User: The target is a bacterial ArsR family transcriptional regulator: MKTISEQFKALGDETRLRIMALLLDGTEYCVCDLMAALDMPQSTVSRHLAYLKHSGWLRDRRQNRWIYYQLRADQASALQRDILVALAATLPEIDTARRDRKQMDSHLAHKAADACDSSA

The starting nanobody is: EVQLVESGGGVVQPGGSLRLSCAASGSIFKIYTAYWYRQAAGIERELIATIVGPNITKYVDSVKGRFTISRDNSENTMYLQMNSLRAEDTGLYYCAALIWARGRFDTYWGQGTLVTVSS

Co-folded model of the target and the binder:
Amino acid sequence: MKTISEQFKALGDETRLRIMALLLDGTEYCVCDLMAALDMPQSTVSRHLAYLKHSGWLRDRRQNRWIYYQLRADQASALQRDILVALAATLPEIDTARRDRKQMDSHLAHKAADACDSSA
Amino acid sequence: EVQLVESGGGVVQPGGSLRLSCAASGSIFKIYTAYWYRQAAGIERELIATIVGPNITKYVDSVKGRFTISRDNSENTMYLQMNSLRAEDTGLYYCAALIWARGRFDTYWGQGTLVTVSS
């Protein structure tokens, strides 16, 4: 019961739901990508990412100097998978999530090739 | 404009296997969620498998353990591996996907590929 409660509490925040919506495409993003998409400072974004990781929604990976985040899909419980399917059906149509997605697209189009690139 | 095209359908004996493919093409786009539906004659179209991102999957009970939905990381192609096929699996199989393109989300559908399981 306590683990499930912590998982739901982690999703009970607007900023953390916006982060989840961006990661539902299955892409890894670094902190700077998420800062640009959310228009938020590093300290805020990093704190929310750490919370989502600690609660079991995200995993991270270090490459060079950068930390990349993605959904922790490989170890997700049946309940977590059902929640993620429901979020994927709902969040993309919300105006805030669309605006964040547009800002992510703009950021990636103008991003320097050597900064925070997990796909190289 | 994004288009989805299914392939891989055909005739197979009970117990056999087929792999369906669904290729997405078009201008700049990103696939968020992919689906496989099936429709038997006289029955409403049934959602049978979902994949969110690269590997979050969900299945209806009737196909769980026999069918696997997946995505190719390097291509915009989704798959349905169908094993241990039964006569009841006969039908028209559709792929669908929730796609972000041109600043909006829309659901796209393929035209369907026929699977016939018969002796």

Where do they meet?

Advisor: The site is mostly helical. With each chain numbered sequentially, not by an antibody scheme, the binder's K30 and Y32 in CDR1 lie against target D25. In CDR2, V52, I56 and K58 cover the target helix running through R81 to A88. In CDR3, L98 and F105 meet target P92, while W100 rests on target R98, R101 and K102.

All structures here are modelled, and binding effects are predicted by scoring them, not measured.

User: What does the binder mutant Y32H+L98F do?

Advisor: Predicted binding is reduced, so the start remains the running best. H32 reaches target A88 but gives up the tyrosine's packing on target L24 and hydrogen bond to R101. F98 adds target E93, while binder K58 loses its salt bridge to target D82. Either edit could be responsible.

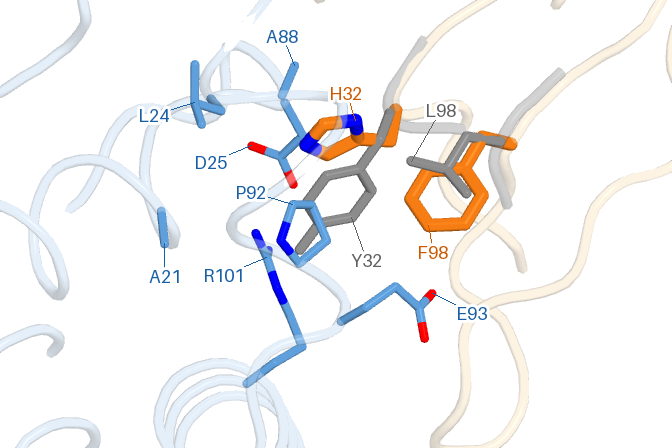
Y32H+L98F near target L24, D25, P92 and R101, with old side chains gray, new ones orange and target residues blue. These views use one predicted model apiece and draw its polar contacts as dashes; the text follows the consensus of the predictions, so the two can differ.

User: And G53Y+K58R?

Advisor: It is far inferior by the score. G53 skims target L24, D25 and G26, and K58 pairs with target D82, but the mutant cannot be placed reliably. There may be no room for a ring at 53, though the edits are not separated.

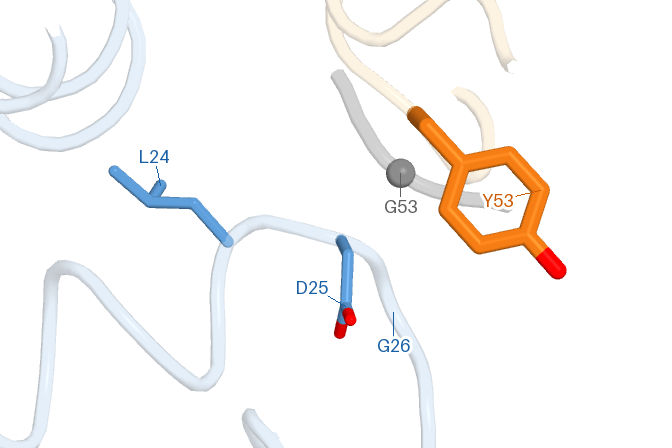
G53Y beside target L24, D25 and G26.

User: What about P54N+N55D?

Advisor: Predicted binding is improved, and this becomes the running best. Where proline rests against target G26, N54 hydrogen-bonds to its backbone, plausibly a better match for an exposed loop. Position 55 still only grazes target A73. Binder I56 gains target L71, while K30 loses both its salt bridge to target D25 and its proximity to the positive R101. Neither edit can take sole credit.

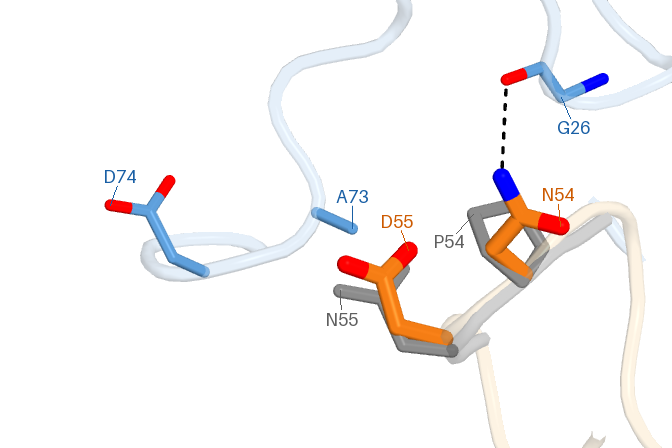
P54N+N55D with target G26, A73 and D74.

User: What does K30R do on that background?

Advisor: Predicted binding is essentially unchanged, so lysine stays. Arginine trades a hydrogen bond to target T27 for salt bridges to target D25 and D105. It also lies against target R101, whose like charge may offset the gain.

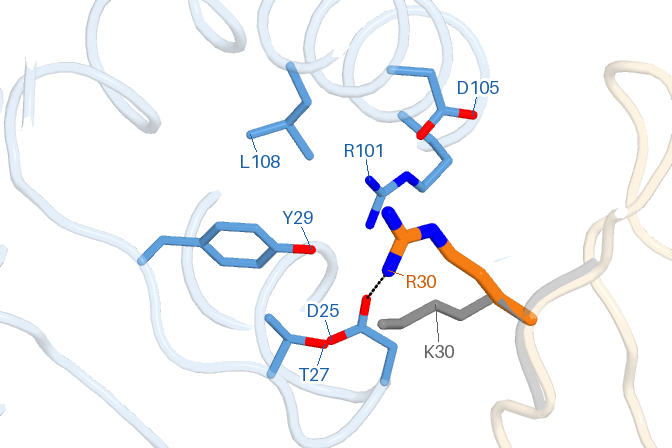
K30R among target D25, T27, R101 and D105.

User: How does I56L+L98F fare?

Advisor: Predicted binding is greatly reduced. L56 keeps target A73, R81 and L84 but loses L71, and binder K58 comes off target V85. F98 again adds target E93. These modest shifts do not readily explain so large a drop.

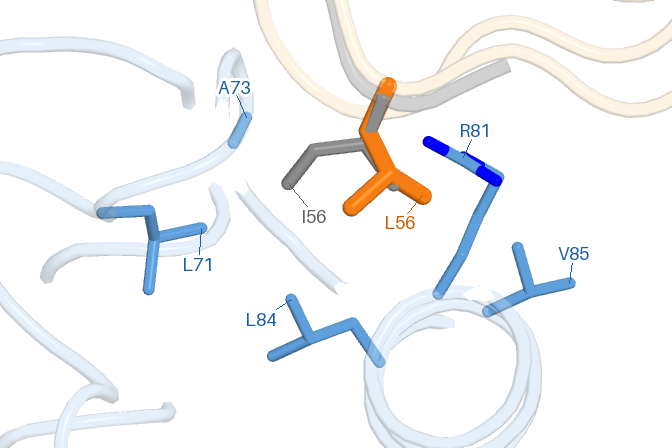
I56L among target L71, A73, R81 and L84.

User: And L98N?

Advisor: This mutant is superior by the score and becomes the running best. Leucine touches target P92, whereas asparagine has no stable partner. However, binder Y32 now reaches target P92, F105 adds target E93, and the G103 backbone hydrogen-bonds to target R98. Removing the leucine may let its neighbors settle closer.

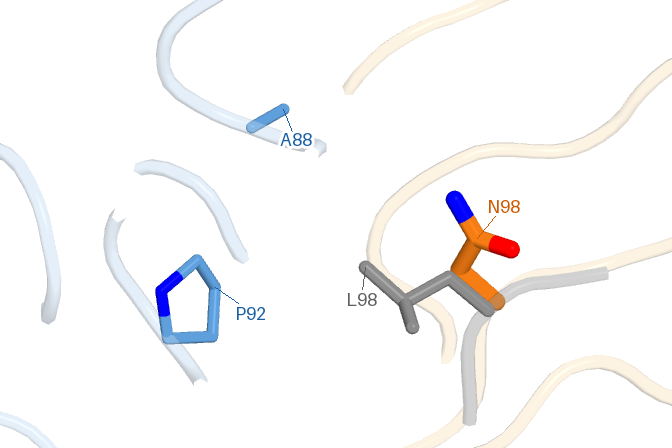
L98N near target A88 and P92.

User: What happens with N54S?

Advisor: Predicted binding stays about level, and N54 is kept. Serine loses the hydrogen bond to target G26, while binder K58 gains packing on target R81 and D82. That bond may therefore be dispensable, or its loss compensated.

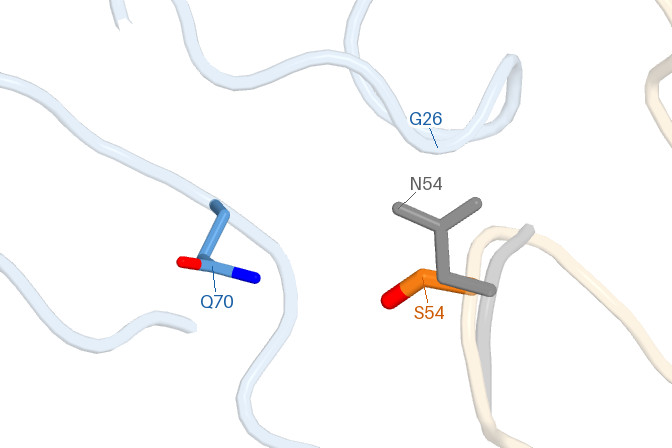
N54S beside target G26 and Q70.

User: What about K30R+V52A?

Advisor: Predicted binding is sharply reduced, and no dependable pose emerges. In the running best, K30 touches target D25, and V52 covers target V85 and A88. Since K30R alone is tolerated on the earlier background, shrinking the hydrophobic valine is the likelier cause.

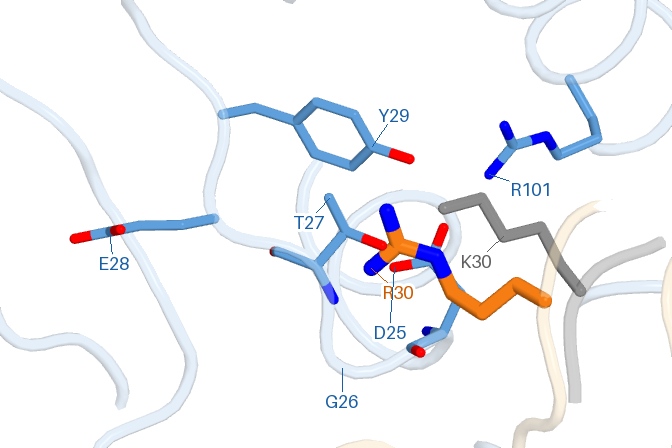
K30R, laid onto the earlier design's pose, near target D25, T27 and R101.

User: And D55G+I56L?

Advisor: It is inferior by the score. Glycine gives up the aspartate's contact with target A73, L56 exchanges target L71 for A76, and binder G103 loses its bond to target R98. Both mutants with L56 lose that residue's contact with L71, suggesting isoleucine's branching fits better, although neither isolates the edit.

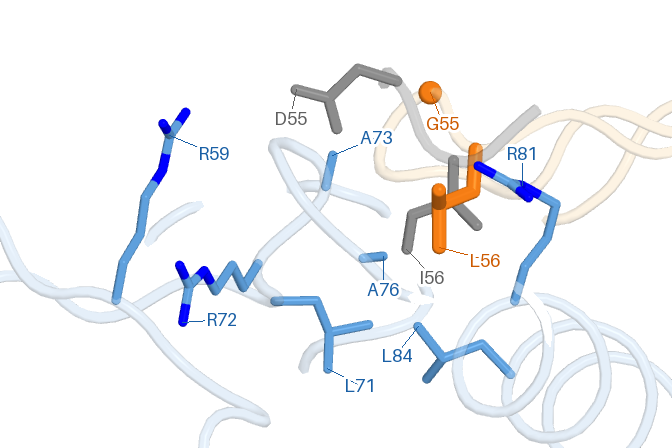
D55G+I56L with target L71, A73, A76 and L84.

User: What does D55F do?

Advisor: Predicted binding is reduced. The ring touches target A73 just as aspartate does, but binder I56 loses target L71 and G103 loses its bond to target R98. Extra bulk here seems to disturb other contacts without adding any.

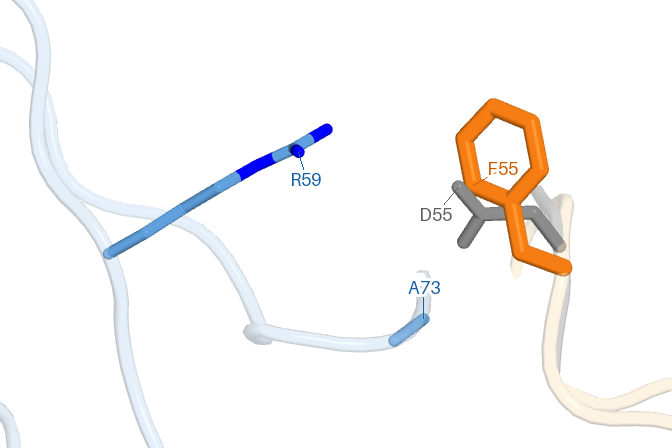
D55F near target R59 and A73.

User: How about G53E+K58S?

Advisor: By the score it is far inferior, and its placement is uncertain. Serine cannot reproduce the K58 salt bridge to target D82, and glutamate would put bulk and negative charge near target D25. Either could matter.

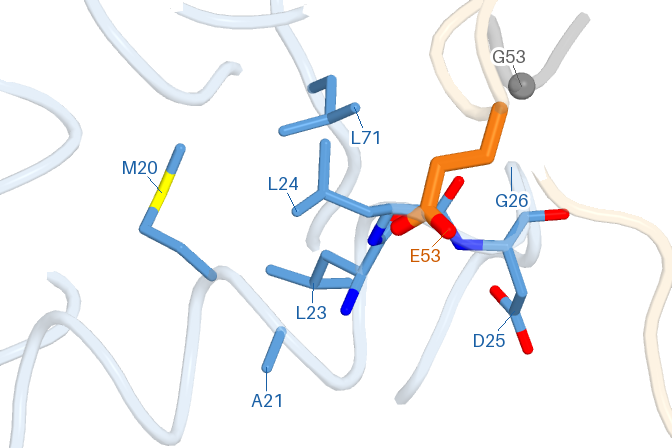
G53E, laid onto the earlier design's pose, beside target L24, D25 and G26.

User: And N54P+F105T?

Advisor: This pair reduces predicted binding. Proline replaces the hydrogen bond to target G26 with simple packing, and T105 keeps target P92 but lacks the ring's reach to E93. A new backbone bond between binder G53 and target L24 apparently does not compensate.

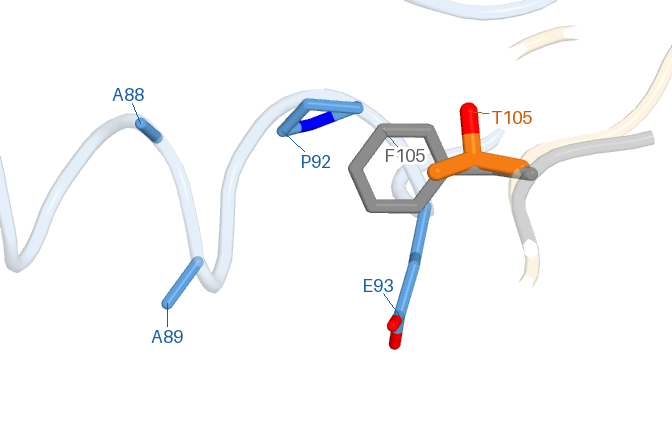
F105T near target P92 and E93.

User: What about W100N+F105V?

Advisor: Predicted binding is greatly reduced. Tryptophan spreads across the long side chains of target R98, R101 and K102 and hydrogen-bonds to D105, whereas asparagine only brushes R101 and D105. V105 loses target E93, and binder G103 loses its bond to target R98. Lost aromatic surface is the likely cause, with each edit's share unknown.

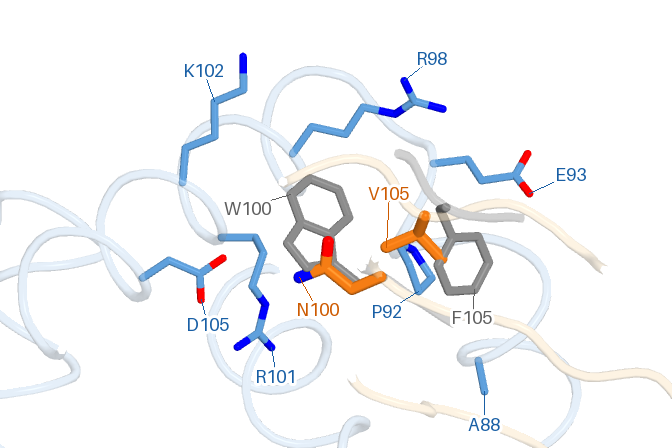
W100N+F105V with target P92, E93, R98, R101, K102 and D105.

User: How does T33P+N54P do?

Advisor: It is far inferior by the score, with no trustworthy pose. T33 hardly meets target A88, and N54 bonds to target G26. Other designs keep a pose with P54, so proline at 33 may be distorting the CDR1 backbone.

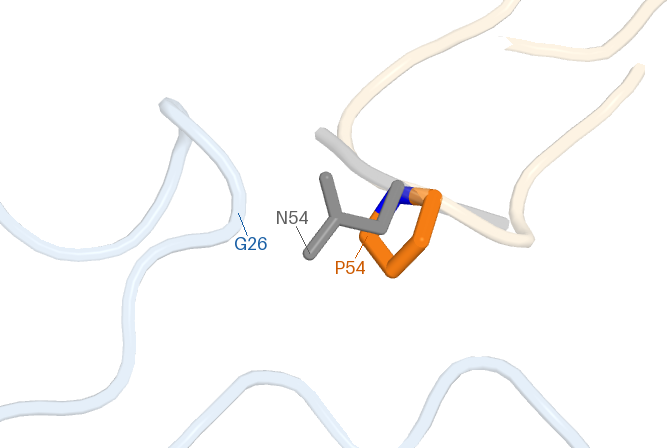
N54P beside target G26.

User: And K30L?

Advisor: Predicted binding is strongly reduced. Lysine lies against target D25, while the mutant has no reliable placement. A shorter, nonpolar side chain probably suits this charged patch poorly.

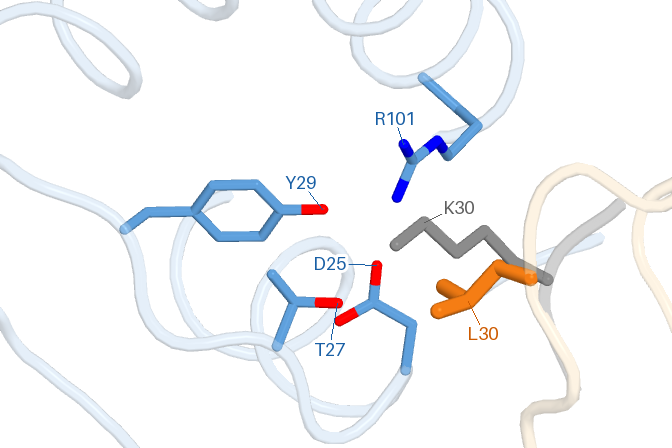
K30L, laid onto the earlier design's pose, near target D25, Y29 and R101.

User: What does Y32R do?

Advisor: The mutant is far inferior by the score. Tyrosine fits against target L24, D25 and P92, but arginine's contacts cannot be assigned with confidence. It removes the ring and could bring positive charge close to target R101.

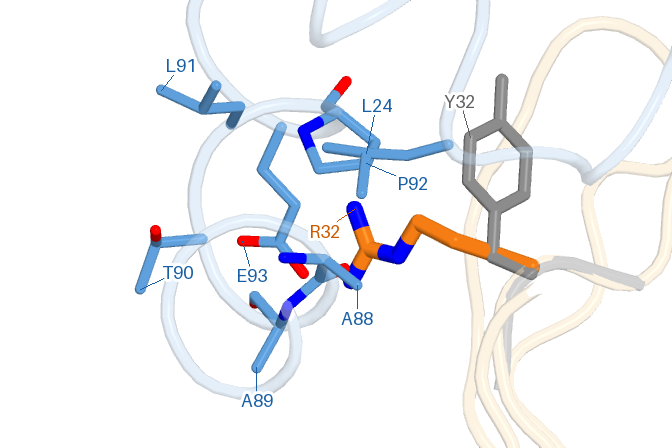
Y32R, laid onto the earlier design's pose, near target L24, A88 and P92.

User: What about I56D?

Advisor: Predicted binding is severely reduced, leaving the pose unresolved. Isoleucine nestles among target L71, A73, R81 and L84. Burying a carboxylate in this largely nonpolar patch is probably costly, even with R81 nearby.

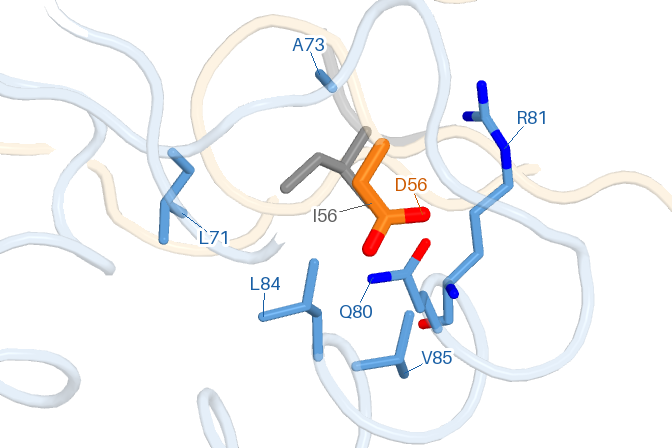
I56D, laid onto the earlier design's pose, among target L71, A73, R81 and L84.

User: And K30R, now with L98N present?

Advisor: Predicted binding is improved, making this the running best. Lysine here only touches target D25, whereas arginine bridges target D25 and D105, hydrogen-bonds to Y29 and lies along R101 despite their like charges. Binder K58 also gains packing on target R81 and D82. Unlike the earlier K30R single mutant, this one gains the Y29 bond and has no T27 bond to surrender, which may explain the difference.

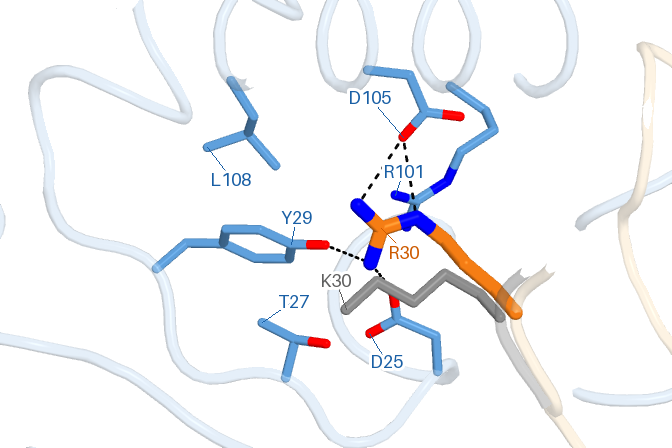
K30R among target D25, Y29, R101 and D105.

User: Which design is best overall?

Advisor: The one carrying K30R+P54N+N55D+L98N, which is far superior to the start by the score and has a confidently predicted interface.

Its sequence is: EVQLVESGGGVVQPGGSLRLSCAASGSIFRIYTAYWYRQAAGIERELIATIVGNDITKYVDSVKGRFTISRDNSENTMYLQMNSLRAEDTGLYYCAANIWARGRFDTYWGQGTLVTVSS

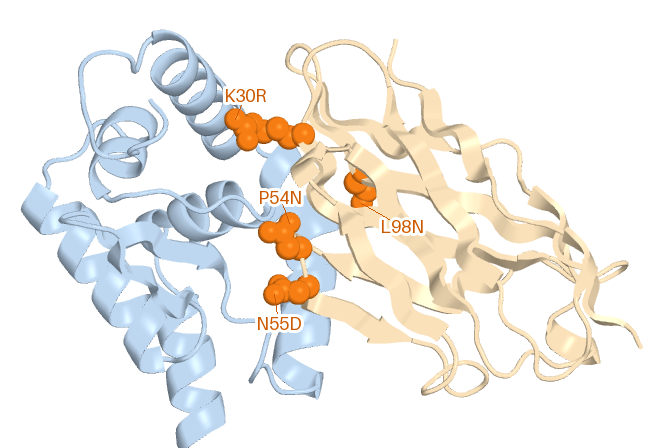
The final complex, with the target pale blue, the binder pale orange and side chains that differ from the start as orange spheres.

User: What does this target want from a binder?

Advisor: In CDR1, the predictions favor tyrosine at 32 against target L24 and P92 and, with N98 present, arginine at 30 spanning target D25 and D105.

In CDR2, they favor hydrophobic V52 on target V85 and A88, I56 against target L71 and L84, and K58 paired with target D82. Asparagine or serine serves at 54, and D55 forms a salt bridge with target R59 in the final model.

In CDR3, they favor aromatic W100 across target R98, R101 and K102, aromatic F105 on target P92 and E93, and polar asparagine over leucine at binder position 98.

They disfavor leucine at 30, arginine at 32, phenylalanine at 55 and aspartate at 56. Paired edits also argue, less firmly, against proline at 33, bulk at 53 or 98, and smaller side chains at 52, 58, 100 or 105.